The target is the probable endolytic peptidoglycan transglycosylase RlpA from a Saprospiraceae bacterium, possibly just one domain of it: MAIRKTYWIFCIVALTTCALAIESTHYGLASYYADSFQGKKTASGVPYDSAALTAAHREFPFGTKVRVTNTVNEKEVLVTINDRGPFNKKRIIDLSKKAAKELAMINEGVVKVQVEVLAD

The starting design is a 67-residue minibinder: QEPPYDVDPEDLGRSAYRHFMQERERQGKGPASEAELVRDFVAFIRENGLPPENYPRYISVFLRLLQ

In silico complex, binder last:
């Protein structure tokens, strides 16, 4: 009896953890900042720096760290959200140029990605 | 996920400016007058469903960033 109750608790916790992870994972298109935006203020007030690992998202709080995976080549990059946008139904994230280079997506311009919100 | 904590029209306006200017670059559009840019920006925010009650704030931010 006690052992079976303990397994039920573990199962419930495991299911809750899985559901939270699913909510933190998003799919969509990514693009990246044009060079012309270098040094201009983002929504956070911090100037855009093409050499920093940053991104724009419509809703994630500034400072949120996310893993972005190019679903075609499986390359990943970690970025910090410091801007708002994109304002396009199909795009979920705009990456700094450095992050886009890490994903090998410069020539394509727009790629399908997975975005996973990281704890801390 | 937290709801968007910066629904502040000022912050959204800066991001709308960025997205608009980058879309113009992708479309190969060249230099334009301030009046043309404002007209096109208003069409842009309307097409993308930004909240109409905040349009004056978005336009104000847009004009500031063009300077």

The site on the target is mostly loops. It offers aromatic rings (Y33, F37, F62, F87), positive charges (K41, R58, R84, R91) and acids (D83, D94). All the structures here are models, so every effect on binding is a prediction and has not been measured.

Mutations are always in the binder, and each mutant is compared with the parent, the best design so far. The starting design is the first parent, and the model cannot place it reliably on the target.

What happens when E10R reverses a charge in the binder's first helix? With the parent unplaced, E10 has no known partner.

Result: The mutation is predicted to be tolerated but brings no gain. The binder still has no settled position, and the parent stays.

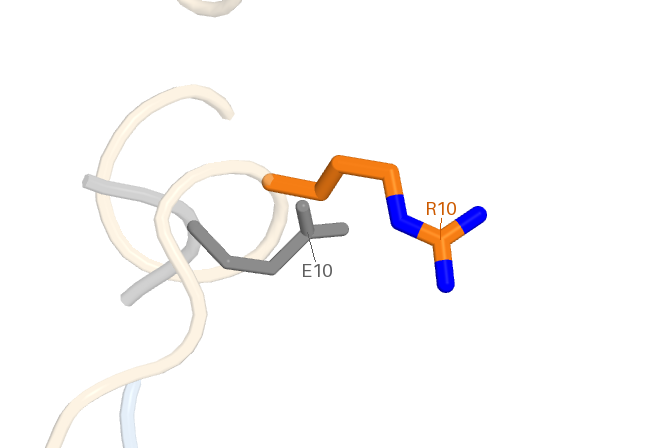
E10R, with no target residue near enough to draw; close-ups show old side chains in gray, new ones in orange and target residues in blue. The close-ups each come from a single predicted structure, whose polar contacts are dashed; a bond that most other predictions lack is treated as absent in the text.

What about F44D, which trades an aromatic ring in the second helix for a small acid? F44 has no established contacts either.

Result: This mutant scores level with the parent and is not kept. Neither docks convincingly, so the tie says little about the position.

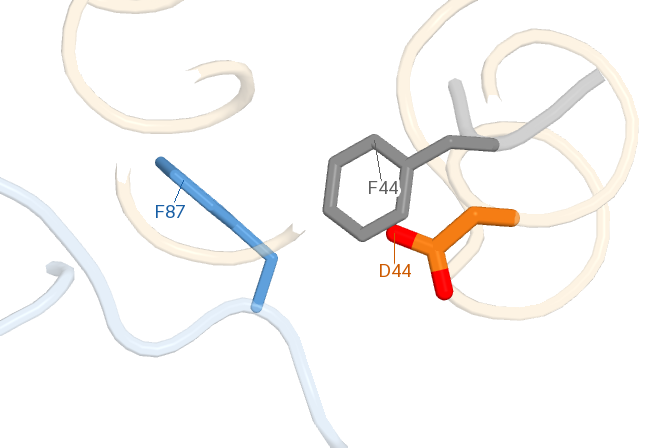
F44D, shown with target F87.

How do Q1H and R18K fare together? One alters the binder's tip, and the other shortens a positive side chain in the first helix. The partners of both are unknown.

Result: The pair is predicted to be damaging. The mutant remains unplaced, leaving no contacts to explain the drop or assign it to either mutation.

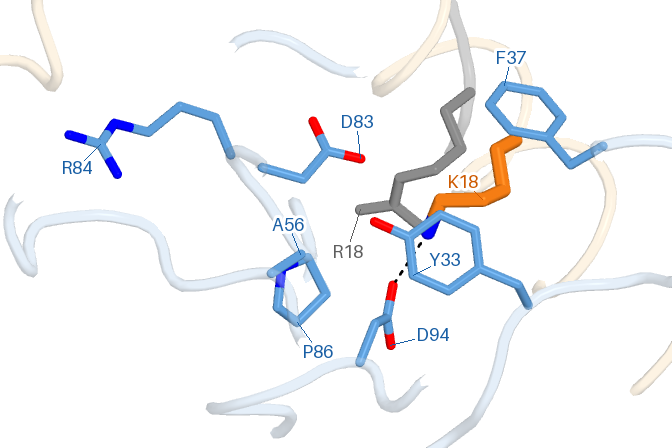
R18K, shown with target Y33, F37, A56, D83, R84, P86 and D94.

What if E10R is paired with I45L, a change of hydrophobic shape in the second helix? Again, neither original residue has a defined contact.

Result: The mutant scores above the parent and replaces it, carrying both mutations forward. The binder now has a credible docking position, yet neither R10 nor L45 touches the target consistently. Since E10R alone made no difference, the gain seems to need I45L, alone or in combination, perhaps through an effect on the binder's own fold.

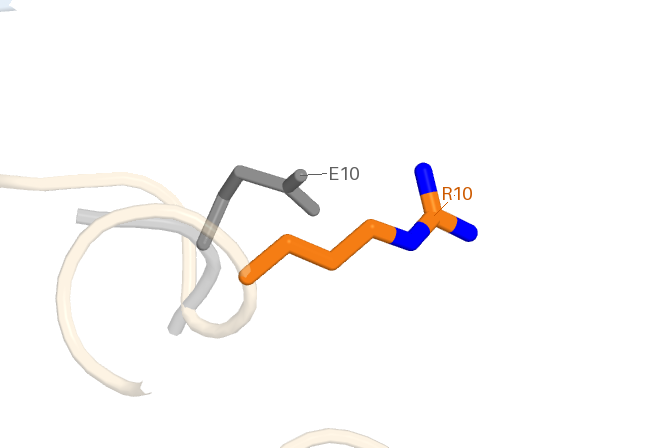
E10R, with no target residue in drawing range.

What do R14W and E23Q do to the first helix? R14 hydrogen-bonds to the backbone of target K41 and T42 and lies against K41, despite their shared positive charge. E23 forms a salt bridge with target R91.

Result: The combination is predicted to be severely damaging, and the docking becomes uncertain again. Tryptophan lacks arginine's flexible reach and glutamine cannot form a salt bridge, so either could be responsible.

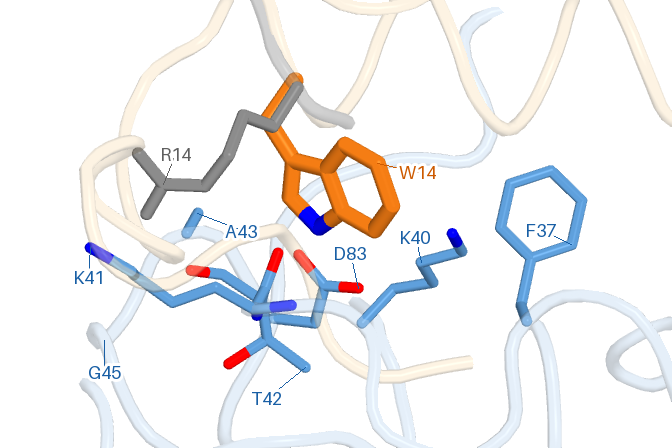
R14W laid onto the parent's pose, with target F37, K40, K41, T42, A43, G45 and D83.

How about E2S, near the start of the chain, with E34D in the second helix? Neither glutamate has a lasting contact with the target.

Result: These mutations are predicted to be advantageous together, and both enter the new parent. S2 and D34 make no consistent contact either, so the interface does not explain the gain.

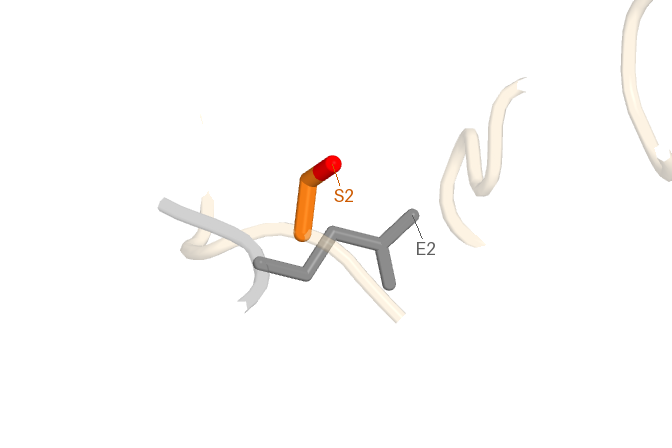
E2S, with no target residue close enough to show.

What follows from combining H19Y with E23Q? H19 rests against target P86, F87 and N88 and hydrogen-bonds to the backbone of F87, while E23 pairs with target R91.

Result: The mutant scores far below the parent and can no longer be placed reliably. Tyrosine may be too bulky for this loop, but the loss of E23's charge could also account for it.

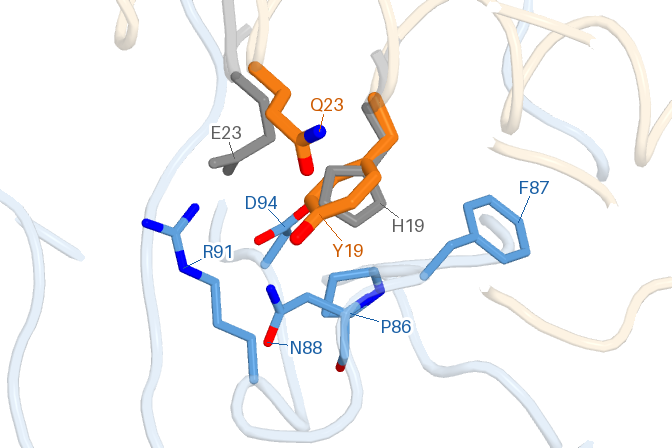
H19Y and E23Q, shown with target P86, F87, N88, R91 and D94.

What happens when two leucines become aromatic, in L12F and L50F? L12, in the first helix, sits against target R84 and F87. L50, in a loop, also touches that F87.

Result: Predicted binding suffers heavily, and the model loses track of where the binder sits. Two larger rings may overcrowd the space around target F87, though their effects cannot be separated.

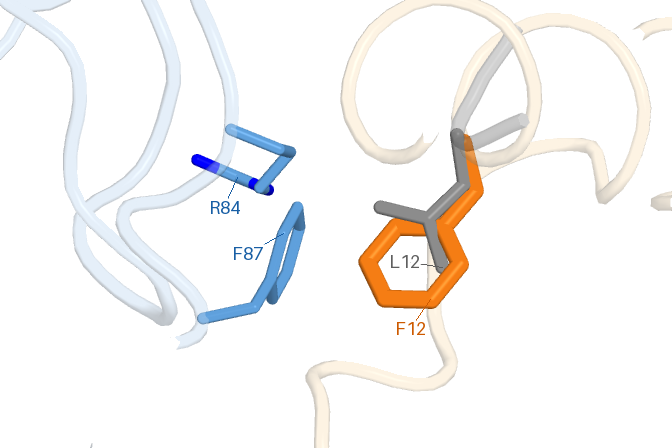
L12F, shown with target R84 and F87.

What does R14E do by itself? It puts an acid where the arginine leans on positively charged target K41 and hydrogen-bonds to the backbone of K41 and T42.

Result: This single change is predicted to be highly damaging, leaving no dependable docking. An opposite charge looks attractive beside a lysine, but glutamate cannot donate hydrogen bonds to backbone carbonyls as arginine can. Those bonds probably matter more than the charge pairing.

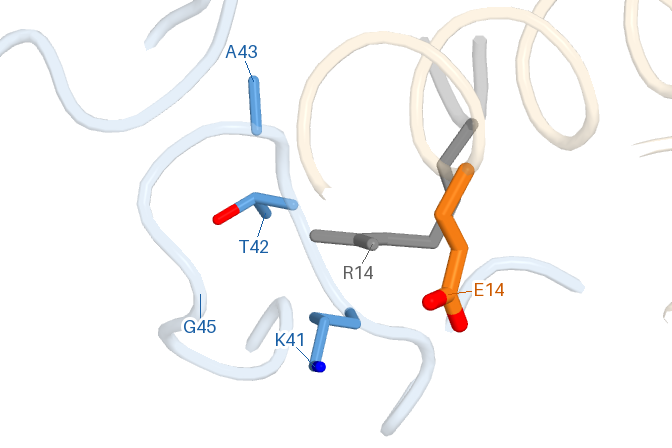
R14E, shown with target K41, T42, A43 and G45.

How does Y5R affect the binder's opening loop? The tyrosine lies against target F87.

Result: The mutant scores below the parent. R5 keeps no regular contact with the target, although binder P4 now touches target R84. A flexible, charged side chain appears to be a poor substitute for a ring next to F87.

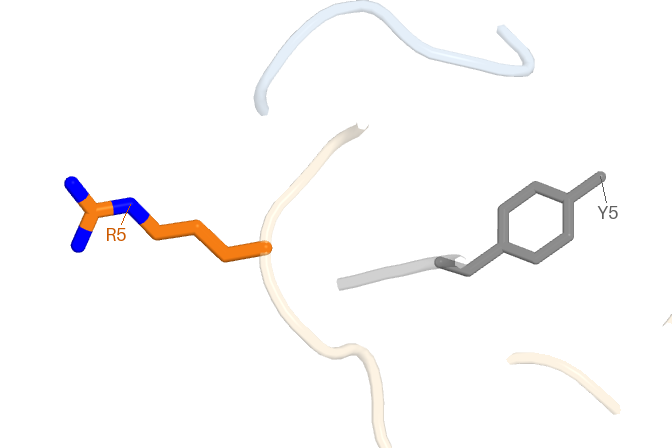
Y5R, with the old binder laid onto the new pose and no target residue near enough to draw.

What about L12Y together with E23Q? L12 nestles against target R84 and F87, and E23 supplies the salt bridge to target R91.

Result: The mutant falls far below the parent, with no trustworthy placement. Both aromatic replacements of L12 have now accompanied large losses, as has E23Q each time it appears. Neither change has been made alone, so both remain suspects.

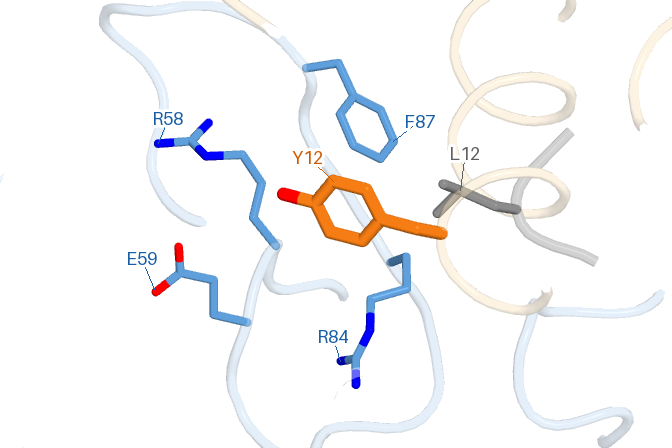
L12Y, shown with target R58, E59, R84 and F87.

What happens with R26E, farther along the first helix? R26 sits close to target R91, one positive charge beside another.

Result: The swap is predicted to be damaging. E26 does form a salt bridge with target R91, but binder R14 loses its hydrogen bond to the backbone of target K41, and binder R18 no longer rests against target D94. The new pairing may shift the helix at the expense of more valuable contacts.

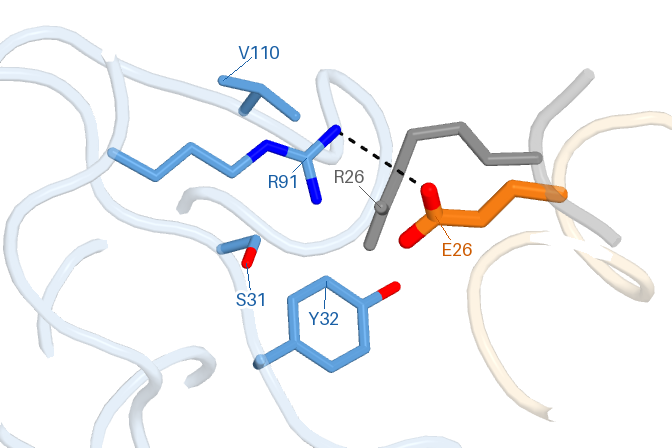
R26E, shown with target S31, Y32, R91 and V110.

What if R10E restores the original glutamate? R10 has no persistent partner on the target.

Result: The reversion scores below the parent, so R10 stays. E10 has no regular partner either, but binder R18 loses its close fit against target D94. In this background arginine seems to help indirectly, possibly through overall charge or the seating of the helix.

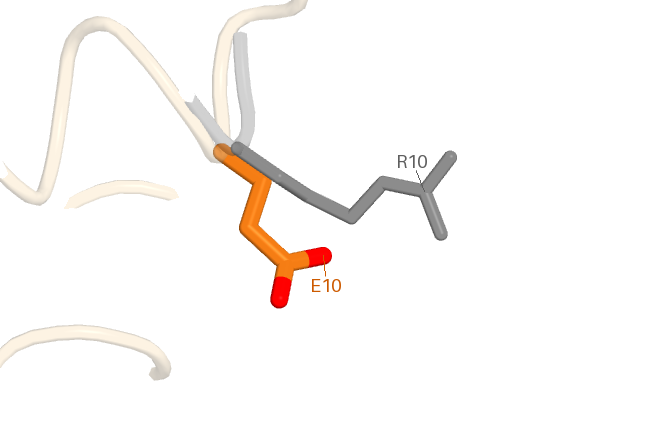
R10E, with no target residue within drawing distance.

What comes of Y17F, which removes a hydroxyl from the first helix? Y17 lies against target F37.

Result: It is predicted to be tolerated, with no clear advantage, and the parent keeps Y17. F17 still meets target F37, and binder R26 picks up a contact with target V110. The hydroxyl looks dispensable.

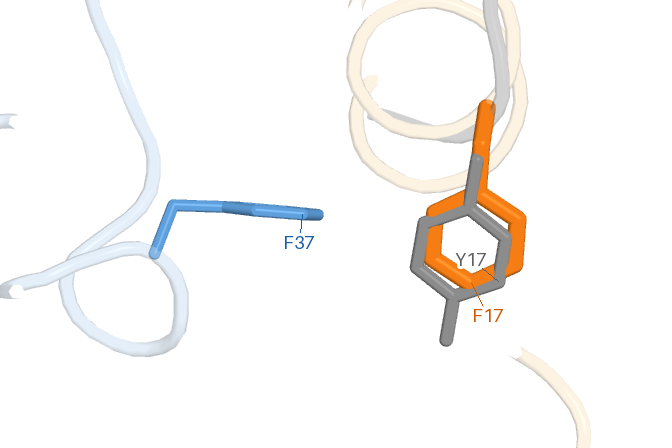
Y17F, shown with target F37.

How does V7Q fare in the opening loop? The small, hydrophobic V7 touches target F62.

Result: This mutant scores below the parent. Q7 still reaches target F62, but binder L50 loses contact with target F87. The longer, polar side chain may suit the ring less well and disturb nearby packing.

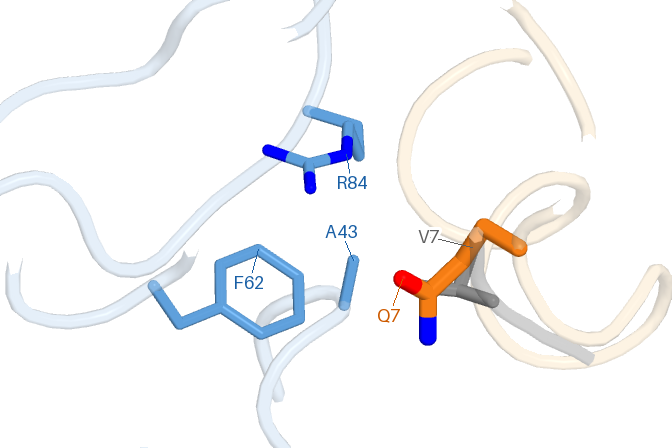
V7Q, shown with target A43, F62 and R84.

And Y17L, which puts a branched hydrophobic side chain in place of the ring facing target F37?

Result: The predicted damage is large, and the binder's position becomes unclear. Since phenylalanine is tolerated here, the likely requirement is a flat aromatic surface, which leucine cannot offer.

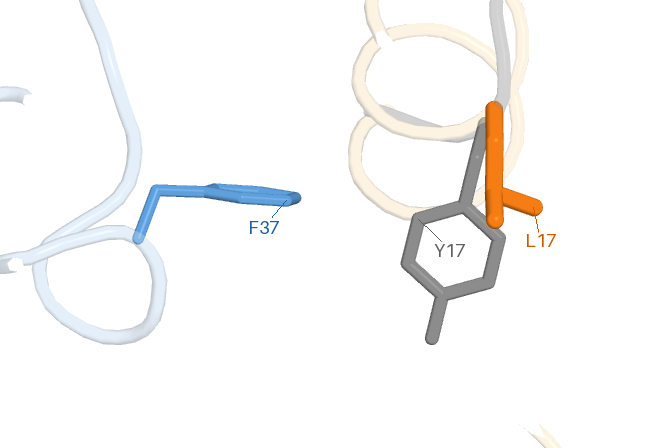
Y17L, shown with target F37.

What does R14T do? A short, uncharged, polar residue replaces the arginine that bonds to the backbone of target K41 and T42.

Result: It scores far below the parent and has no reliable docking. Threonine can donate a hydrogen bond but is probably too short to reach. Every replacement tried here fits a need for arginine's length and hydrogen-bonding tip.

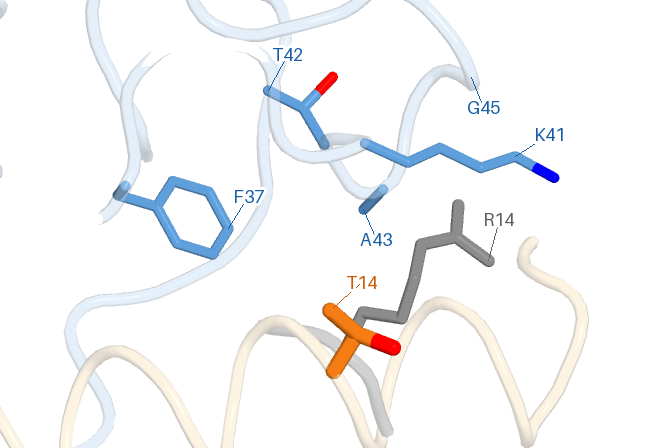
R14T, shown with target F37, K41, T42, A43 and G45.

What happens when H19E introduces an acid mid-helix? H19 contacts target P86, F87 and N88, with a hydrogen bond to the backbone of F87.

Result: The mutation is predicted to be strongly advantageous and is kept. E19 still lies against target P86 and F87, hydrogen-bonds to the backbone of both F87 and N88, and forms a salt bridge with target R91. Its slim side chain probably fits where tyrosine may not, accepting backbone hydrogen bonds while also pairing with a charge.

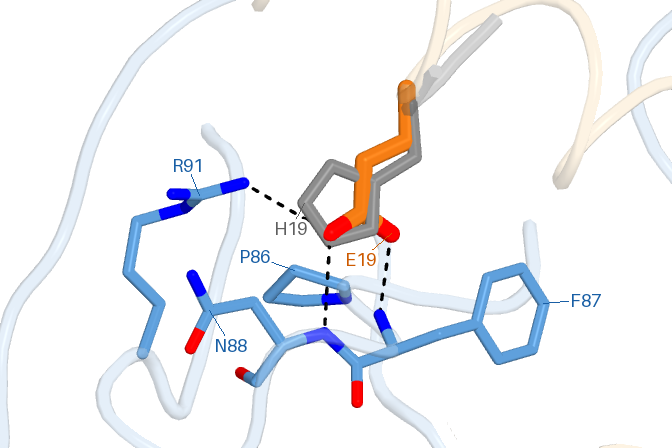
H19E, shown with target P86, F87, N88 and R91.

That mutant is the best design overall. It carries E2S, E10R, H19E, E34D and I45L, scores far above the start, and has a confidently predicted interface: QSPPYDVDPRDLGRSAYREFMQERERQGKGPASDAELVRDFVAFLRENGLPPENYPRYISVFLRLLQ

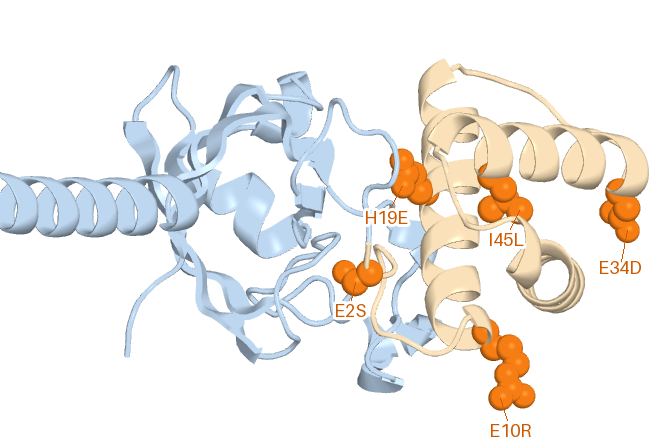
The final complex, with the target in pale blue, the binder in pale orange and side chains that differ from the start as orange spheres.

For this target, the predictions favor an interface carried by the binder's first helix. They favor arginine at 14 for the backbone of target K41 and T42, an aromatic ring at 17 for target F37, and glutamate at 19 for target F87, N88 and R91. In the final model, binder R18 also forms salt bridges with target D83 and D94, though it was never mutated alone.

Around that helix, the models prefer hydrophobic cover. Binder Y5, L12, A16 and L50 surround target F87, and the compact V7 meets target F62. Arginine is also favored at 10, despite making no direct contact.

The predictions argue against replacing R14, losing the ring at 17, or putting long polar side chains at 5 and 7. Larger rings at 12, 19 and 50, and E23Q, look risky but were only tried in pairs. Matching charges is not enough on its own: an acid near target R91 is predicted to help at binder position 19 and to hurt at 26, where other contacts are lost.